Mutating a nanobody against a FeoA-like protein

The target was a bacterial ferrous iron transporter FeoA-like domain-containing protein.

Target sequence: MPLAMVACGETRTIQSFNGDENLKQHLLDIGLVPGEKVEVIGENSSGLILKIKGVRLALNRGLAQRITVY

Starting nanobody, numbered sequentially along the chain: QVQLVESGGALVQPGGSLRLSCAASGFTSSIYLYRWYRQAPGKEREWVAGIMKSGNYTSYEDSVKGRFTISRDDARNTVYLQMNSLKPEDTAVYYCAANDSSGSGGGRSYEYWGQGTQVTVSS

Predicted starting complex, target first:
């Protein structure tokens, strides 16, 4: 399931990315690492608000679509 | 309270088509996400497709891409799953789920489920 389809209040585990190497490195640098748990805590017209290791992160919907979760 | 009722499940031959409906009633204005799930006998429930209310953003599980289409009719508060080129592997109870943003104080949402509709693909 893409992260973009995860509901608010759900916690999922990052499986993989779909995109080029620059995008993958950027996602890794901000803490979106395969095997890491991510909680979706908000949604708006721009994208998702995530919580990873206690830190809040805004992620646009296009990027969230490229992240596959369990 | 929000209620979801699925319909349209039937017995069909391989290669056939069905359209599932998920009719929502109650306070539906704060629902932001609809998802279809399915559960085959002896298997865990799996995500099939989803649609965001804003922007009609859709996504599909890989095994149904190009065969299934999710859509919305806001005037009827109904979500559809058009299933084409059906295979025996698609045999399952199909569930509609909806998520409501009304739990805003804690970052949680309510999740509503229908009772499911049976789809059987067999010769």
């Amino acid at each position: 399931m893409p992260l973009a389809m995860v509901a608010c209040g759900e916690t999922r585990t990052i499986q993989s990315f779909n995109g080029d190497e620059n995008l993958k490195q950027h996602l890794l640098d901000i803490g979106l690492v395969p095997g890491e748990k991510v909680e979706v805590i908000g949604e708006n017209s721009s994208g998702l608000i995530l919580k990873i290791k206690g830190v809040r992160l805004a992620l646009n919907r296009g990027l969230a679509q490229r992240i596959t979760v369990y | 309270q929000v209620q979801l009722v699925e319909s349209g499940g039937a017995l069909v031959q391989p290669g056939g088509s069905l359209r599932l409906s998920c009719a929502a009633s109650g306070f539906t204005s704060s629902i932001y996400l609809y998802r279809w799930y399915r559960q085959a006998p002896g298997k865990e429930r799996e995500w099939v497709a989803g649609i965001m209310k804003s922007g009609n953003y859709t996504s599909y599980e890989d095994s149904v891409k190009g065969r299934f289409t999710i859509s919305r009719d806001d005037a009827r508060n109904t979500v559809y799953l058009q299933m084409n080129s059906l295979k025996p592997e698609d045999t399952a109870v199909y569930y509609c789920a909806a998520n409501d943003s009304s739990g805003s104080g804690g970052g949680r949402s309510y999740e509503y489920w229908g009772q499911g509709t049976q789809v059987t693909v067999s010769s």

All structures here were computed, and the binding outcomes are predictions drawn from them rather than measurements.

1. The first mutant was Tyr32Trp + Ser109Tyr + Glu111Val. Tyr32 in CDR1 rested against the target's Cys8 and Glu43, and both it and Ser109 in CDR3 hydrogen-bonded to the Cys8 backbone. Glu111, also in CDR3, sat near the target's like-charged Glu10. Under these mutations, predicted affinity fell far below that of the starting design. No reliable complex emerged, so crowding by the larger tryptophan is only one possible cause.

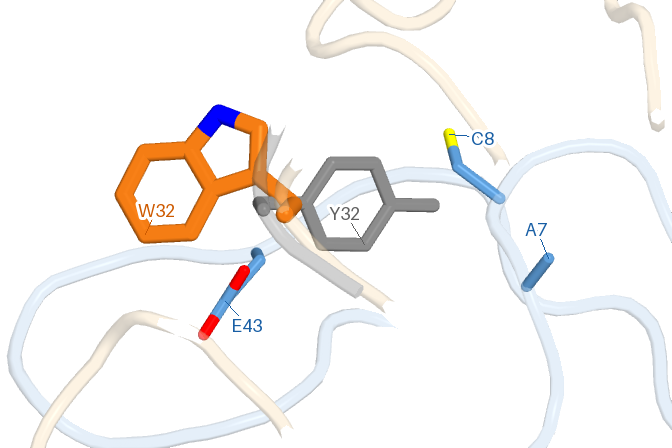
Tyr32Trp, with the old side chain gray, the new one orange, and target residues Ala7, Cys8 and Glu43 blue. Each close-up shows one of several predicted models, with close polar atoms joined by dashes; the discussion ignores those that don't recur across predictions.

2. Next came Leu33Trp + Arg35Met + Glu111His. In CDR1, Leu33 touched the target's Met5 and Ala7, while Arg35 hydrogen-bonded to the Met5 backbone and formed a salt bridge with target Glu10, the acid beside Glu111. In predicted binding, this was a long step backward from the incumbent, the best design so far. The binder could not be placed with confidence, perhaps because methionine offers neither of arginine's polar interactions.

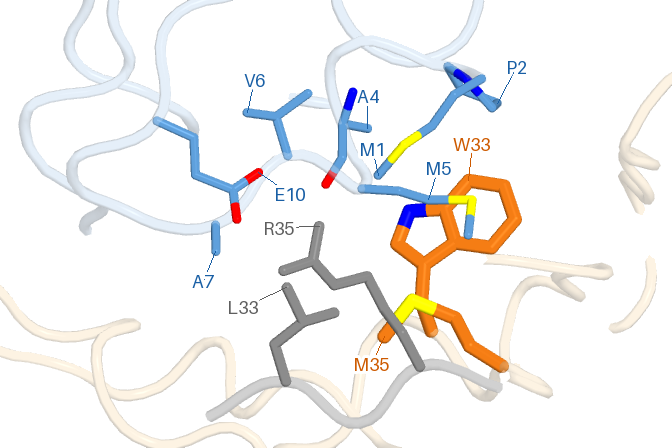
Arg35Met and Leu33Trp beside target Met5, Ala7 and Glu10.

3. Arg35Val + Gly107Ile + Arg108Tyr + Ser109Val replaced the same salt-bridging arginine and a stretch of CDR3. Gly107 and Arg108 grazed the target around Cys8 and Gly9, beside Ser109's hydrogen bond. The set rendered the binder far less potent in the prediction, with no dependable pose. Valine has no polar side-chain group, so bonds may have been lost at both 35 and 109.

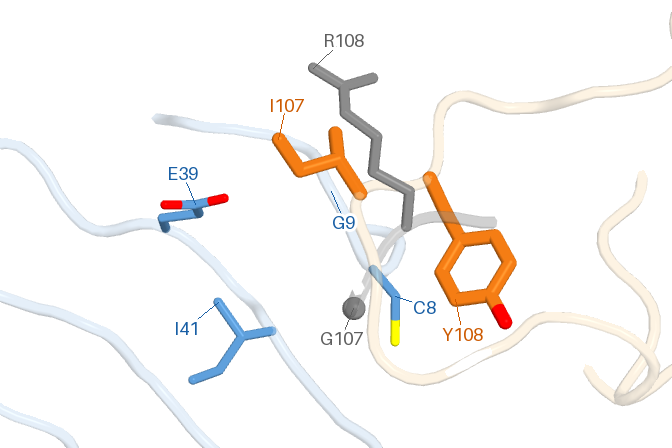
Gly107Ile and Arg108Tyr overlaid on the incumbent's pose, near target Cys8, Gly9, Glu39 and Ile41.

4. Arg35His + Gly50Met + Gly107Phe exchanged the arginine facing target Glu10 and enlarged two glycines. Gly50 in CDR2 brushed target Met5, and Gly107 skimmed the patch around target Gly9. The model said this greatly weakened the interface, and left the contacts uncertain. Histidine, shorter than arginine and mostly neutral, would probably make a poor partner for Glu10.

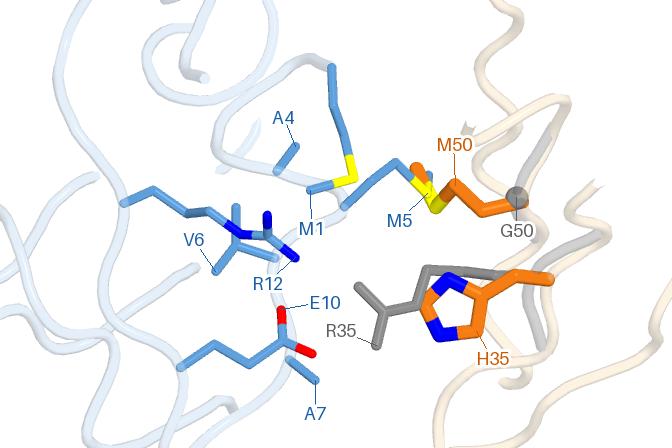
Arg35His and Gly50Met overlaid on the incumbent's pose, near target Met5, Glu10 and Arg12.

5. Arg35His + Gly50Leu + Ser109Gly again changed two positions by target Met5, and removed the serine hydroxyl by target Cys8. Computed affinity dropped steeply against the incumbent, and no trustworthy pose was found. Besides the likely loss of the salt bridge, leucine at 50 may have taken up room that Met5 needed.

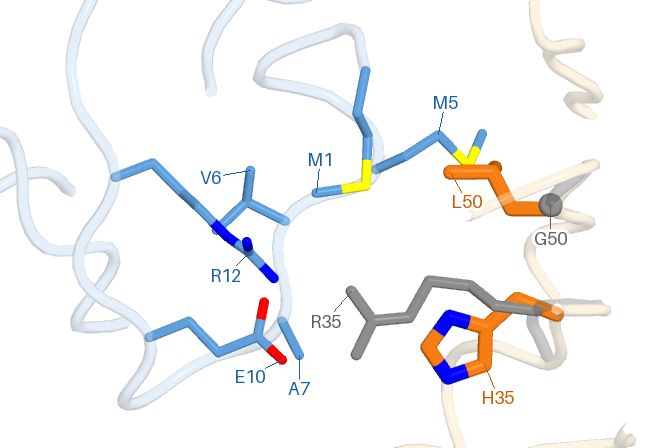
Arg35His and Gly50Leu overlaid on the incumbent's pose, near target Met1, Met5 and Glu10.

6. Arg35Phe + Ser109Ile put hydrophobic side chains in place of two that hydrogen-bonded to the target backbone, at Met5 and Cys8 respectively. For modelled binding, this was a major setback from the incumbent. The complex was too uncertain to read, but covering polar groups without giving them a partner is generally costly.

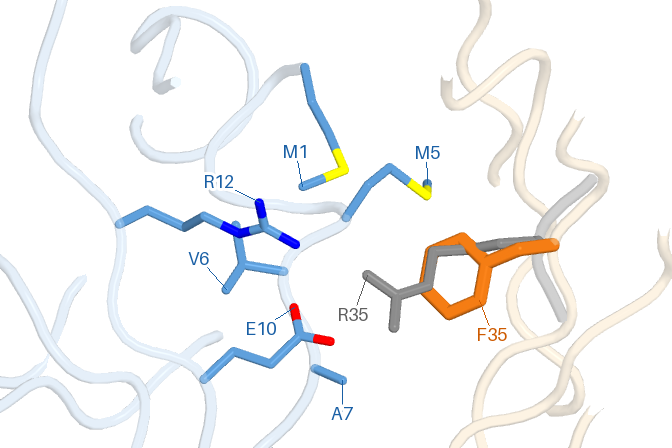
Arg35Phe overlaid on the incumbent's pose, near target Met5, Glu10 and Arg12.

7. Arg35Leu + Tyr57Phe + Thr58Ala combined removal of the salt-bridging arginine with two CDR2 mutations. Tyr57 lay against the target's Met5, Arg61 and Gln65, hydrogen-bonding to Gln65 and the Arg61 backbone, while Thr58 made only glancing contact. The mutations left the binder predicted to be less potent than the incumbent, without a clear pose. Every mutant lacking Arg35 had now lost ground, which suggests the arginine mattered, although it was never changed alone.

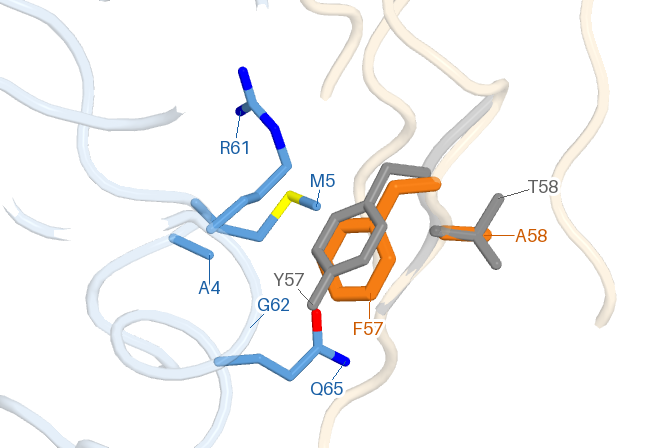
Tyr57Phe and Thr58Ala overlaid on the incumbent's pose, near target Met5, Arg61 and Gln65.

8. Met52Arg + Ser54Val altered CDR2, where Met52 touched the target's Met5 and Glu43, and Ser54 just reached target Glu43 and Arg61. According to the model, the pair greatly strengthened the interface, and this mutant became the incumbent. Arg52 formed a salt bridge with Glu43 and hydrogen-bonded to the target backbone at Ala4 and Val6. Val54 settled against target Glu43 and Ser45. Arginine plausibly suits a site offering both an acid and backbone carbonyls, though its share of the gain cannot be separated from valine's.

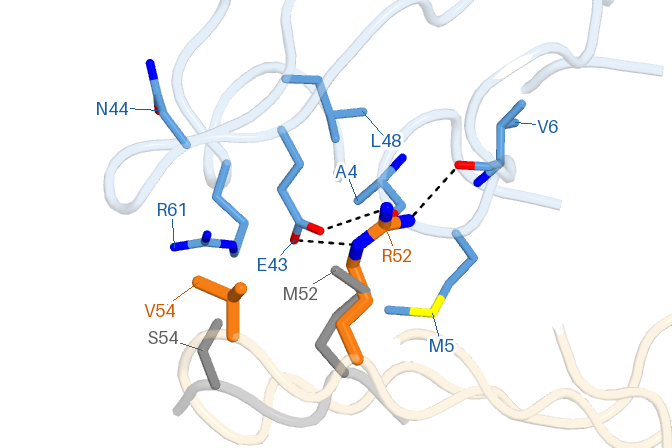
Met52Arg and Ser54Val among target Ala4, Val6, Glu43, Leu48 and Arg61.

9. Tyr32Met + Tyr57Val + Ser109Tyr changed two residues bonded to target Cys8, along with the tyrosine spanning target Met5, Arg61 and Gln65. Predicted affinity held about steady, and the incumbent stayed. Met32 lost Cys8 and Val57 lost Gln65. However, Tyr109 kept a backbone bond to Cys8, leaned on it and hydrogen-bonded to target Glu43, while the binder's Arg108 gained a bond to the target's Gly9 backbone. Gains and losses may have cancelled.

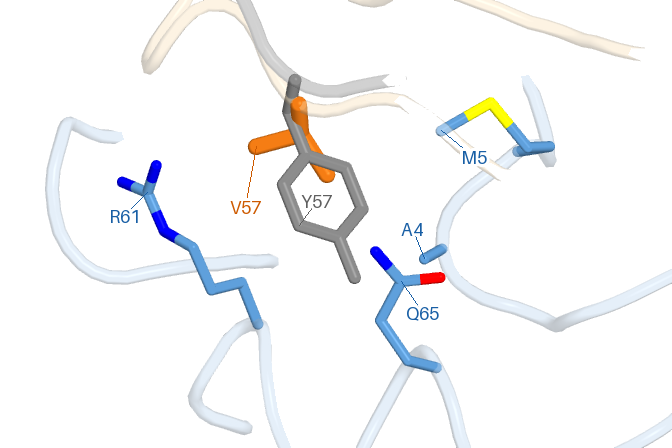
Tyr57Val beside target Ala4, Met5, Arg61 and Gln65.

10. In Gly50Ile + Tyr57Leu + Arg108Phe, the outgoing glycine had brushed target Met5, the tyrosine had bonded to target Gln65, and the arginine had no lasting contact. In terms of predicted binding, the mutant fell well behind the incumbent. No convincing complex formed. As in mutants 4 and 5, bulk at position 50 is a reasonable suspect.

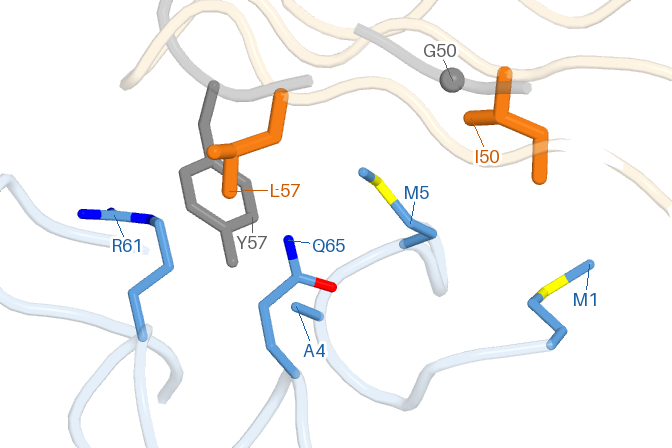
Tyr57Leu and Gly50Ile near target Met5, Arg61 and Gln65.

11. Tyr57Leu + Ser59Gly + Gly107Tyr + Glu111Arg spanned CDR2 and CDR3. Tyr57 and Ser59 both touched target Met5 and hydrogen-bonded to target Gln65, Gly107 made little contact, and Glu111 still faced target Glu10. The mutations made the binder more potent in the prediction and were carried forward. Arg111 formed a salt bridge with Glu10, albeit near the target's positive Arg12. Leu57 and Val54 rested on target Arg61, and Arg52 reached target Leu48. Gly59 and Tyr107 contributed little or no contact, Val54 left target Glu43, and Ser109 lost a bond to target Cys8. Turning repulsion into attraction at 111 is an appealing explanation, but that mutation was not isolated.

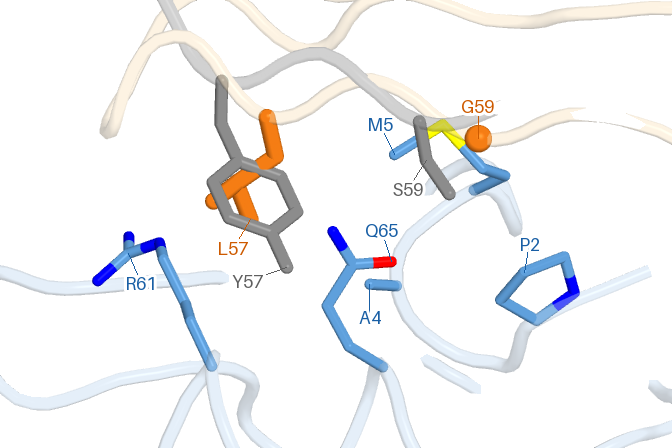
Tyr57Leu and Ser59Gly beside target Pro2, Met5, Arg61 and Gln65.

12. Leu57Ala + Gly59Ser shortened the leucine lying on target Arg61 and restored serine where glycine had grazed target Met5. The model indicated a much weaker interface than the incumbent's. Yet Ala57 still touched Arg61, and Ser59 regained its bond to target Gln65. Arg52 shifted from target Leu48 to Met5. Alanine's smaller surface may have mattered, but the contacts do not explain so large a drop.

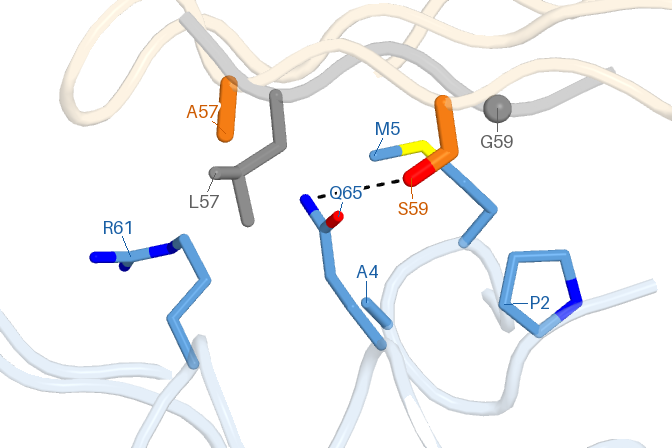
Leu57Ala and Gly59Ser beside target Pro2, Met5, Arg61 and Gln65.

13. Tyr32Phe + Gly50Tyr removed the hydroxyl bonded to the target's Cys8 backbone and added a ring where glycine bordered target Met5. Expected affinity went down sharply from the incumbent's, and the pose became unreliable. The missing hydroxyl could have contributed, but mutant 9 had absorbed the loss of that bond, whereas every enlargement of Gly50 had accompanied a large decline.

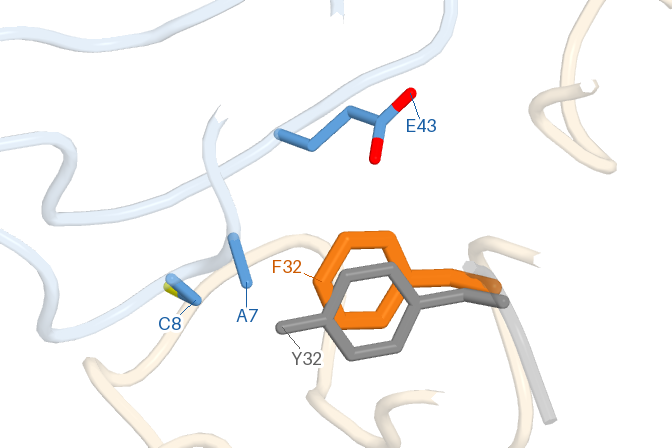
Tyr32Phe near target Ala7, Cys8 and Glu43.

14. Ser101Pro + Gly103Tyr + Tyr110Lys changed CDR3 residues that had no persistent contact with the target. For computed binding, it was a step backward from the incumbent. Of the new residues, only Tyr103 reached the target, grazing Glu43. Elsewhere, Arg52 lost target Leu48 and the binder's Asn99 lost target Ala7. The effect was probably indirect, perhaps through proline restricting the loop's shape.

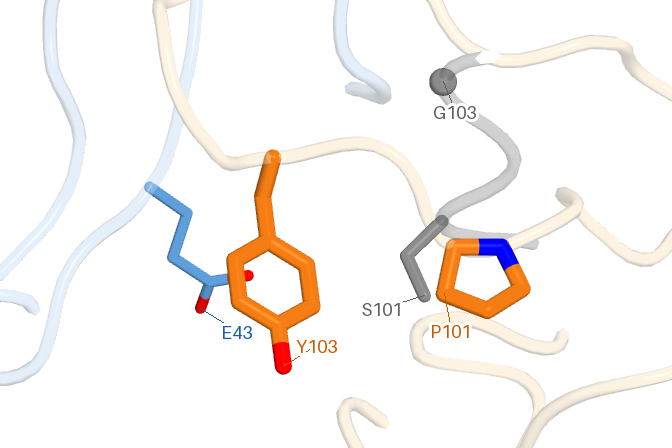
Gly103Tyr and Ser101Pro near target Glu43, with the incumbent overlaid on the mutant's pose.

15. Arg52Lys + Gly59Asn replaced the arginine that engaged target Ala4, Val6, Glu43 and Leu48, plus the glycine beside target Met5. The pair rendered the modelled binder less potent than the incumbent. Lys52 kept the salt bridge and the Ala4 bond but lost Val6 and Leu48. Asn59 touched target Pro2 and Met5 and bonded to target Gln65, while Tyr32 no longer lay against target Cys8. Lysine's single amine may not match the reach of arginine's broad guanidinium, though Asn59 could share the blame.

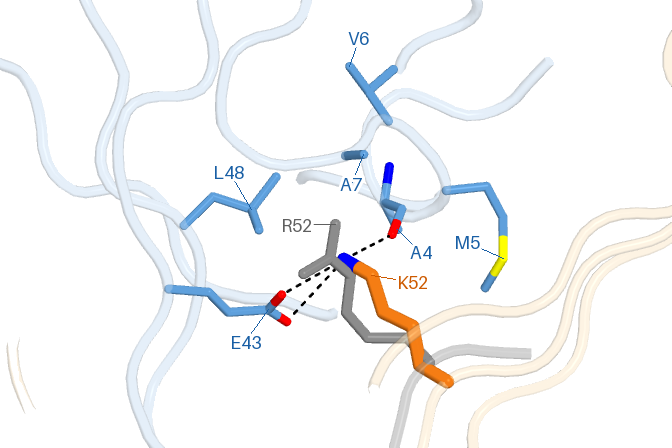
Arg52Lys among target Ala4, Met5, Val6, Glu43 and Leu48.

16. Lys53Ile + Gly103Tyr + Tyr110Lys joined a CDR2 mutation to two from mutant 14, all at positions lacking stable target contact. The model said this strengthened the interface over the incumbent's, and the mutations were kept. The new side chains made no lasting contact either, but Tyr107 now lay on target Ile41, Ser109 recovered its bond to target Cys8, and Arg111 was no longer close to target Arg12. The loops may have settled differently. The contrast with mutant 14 points to adding Ile53, omitting Pro101, or both.

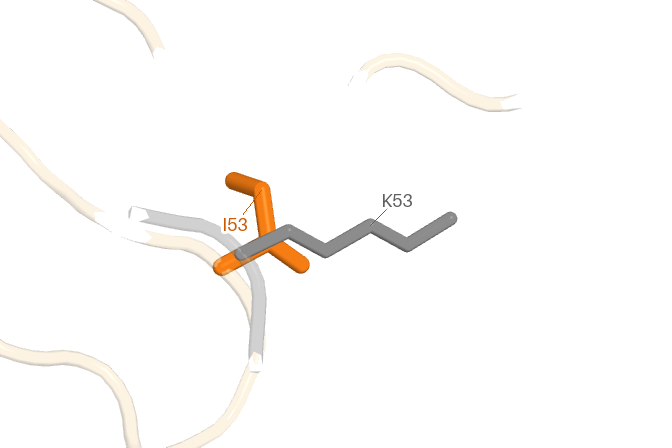
Lys53Ile, with no target residue near enough to be drawn.

Mutant 16 was the best design overall, predicted to bind far better than the start. It combined the mutations of mutants 8, 11 and 16.

Final sequence: QVQLVESGGALVQPGGSLRLSCAASGFTSSIYLYRWYRQAPGKEREWVAGIRIVGNLTGYEDSVKGRFTISRDDARNTVYLQMNSLKPEDTAVYYCAANDSSYSGGYRSKRYWGQGTQVTVSS

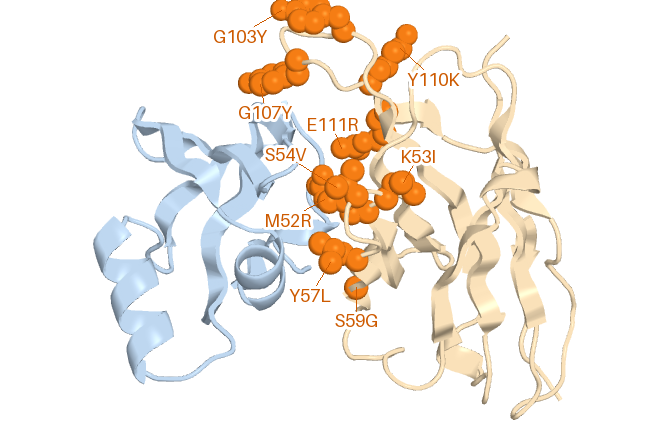
The final complex, with the target pale blue, the binder pale orange, and side chains that differ from the start as orange spheres.

The predictions favor a binder that meets this target's acids with arginine: Arg35 and Arg111 for Glu10, and Arg52 for Glu43. They also favor hydrogen-bond donors along the target backbone from Ala4 to Cys8, supplied by Arg35, Arg52, Tyr32 and Ser109. Hydrophobic and aromatic side chains complete the interface, with Leu33 and framework Trp47 around target Met5, Val54 and Leu57 against target Arg61, and Tyr107 over target Gly9, Glu39 and Ile41.

Because the mutations came in groups, the cautions are inferences. The predictions argue most consistently against replacing the binder's Arg35 or putting bulk at Gly50, and more tentatively against lysine at 52, alanine at 57 and proline at 101. Neither mutant that restored a hydrogen bond from position 59 to target Gln65 came out ahead, so an added contact did not guarantee better predicted binding.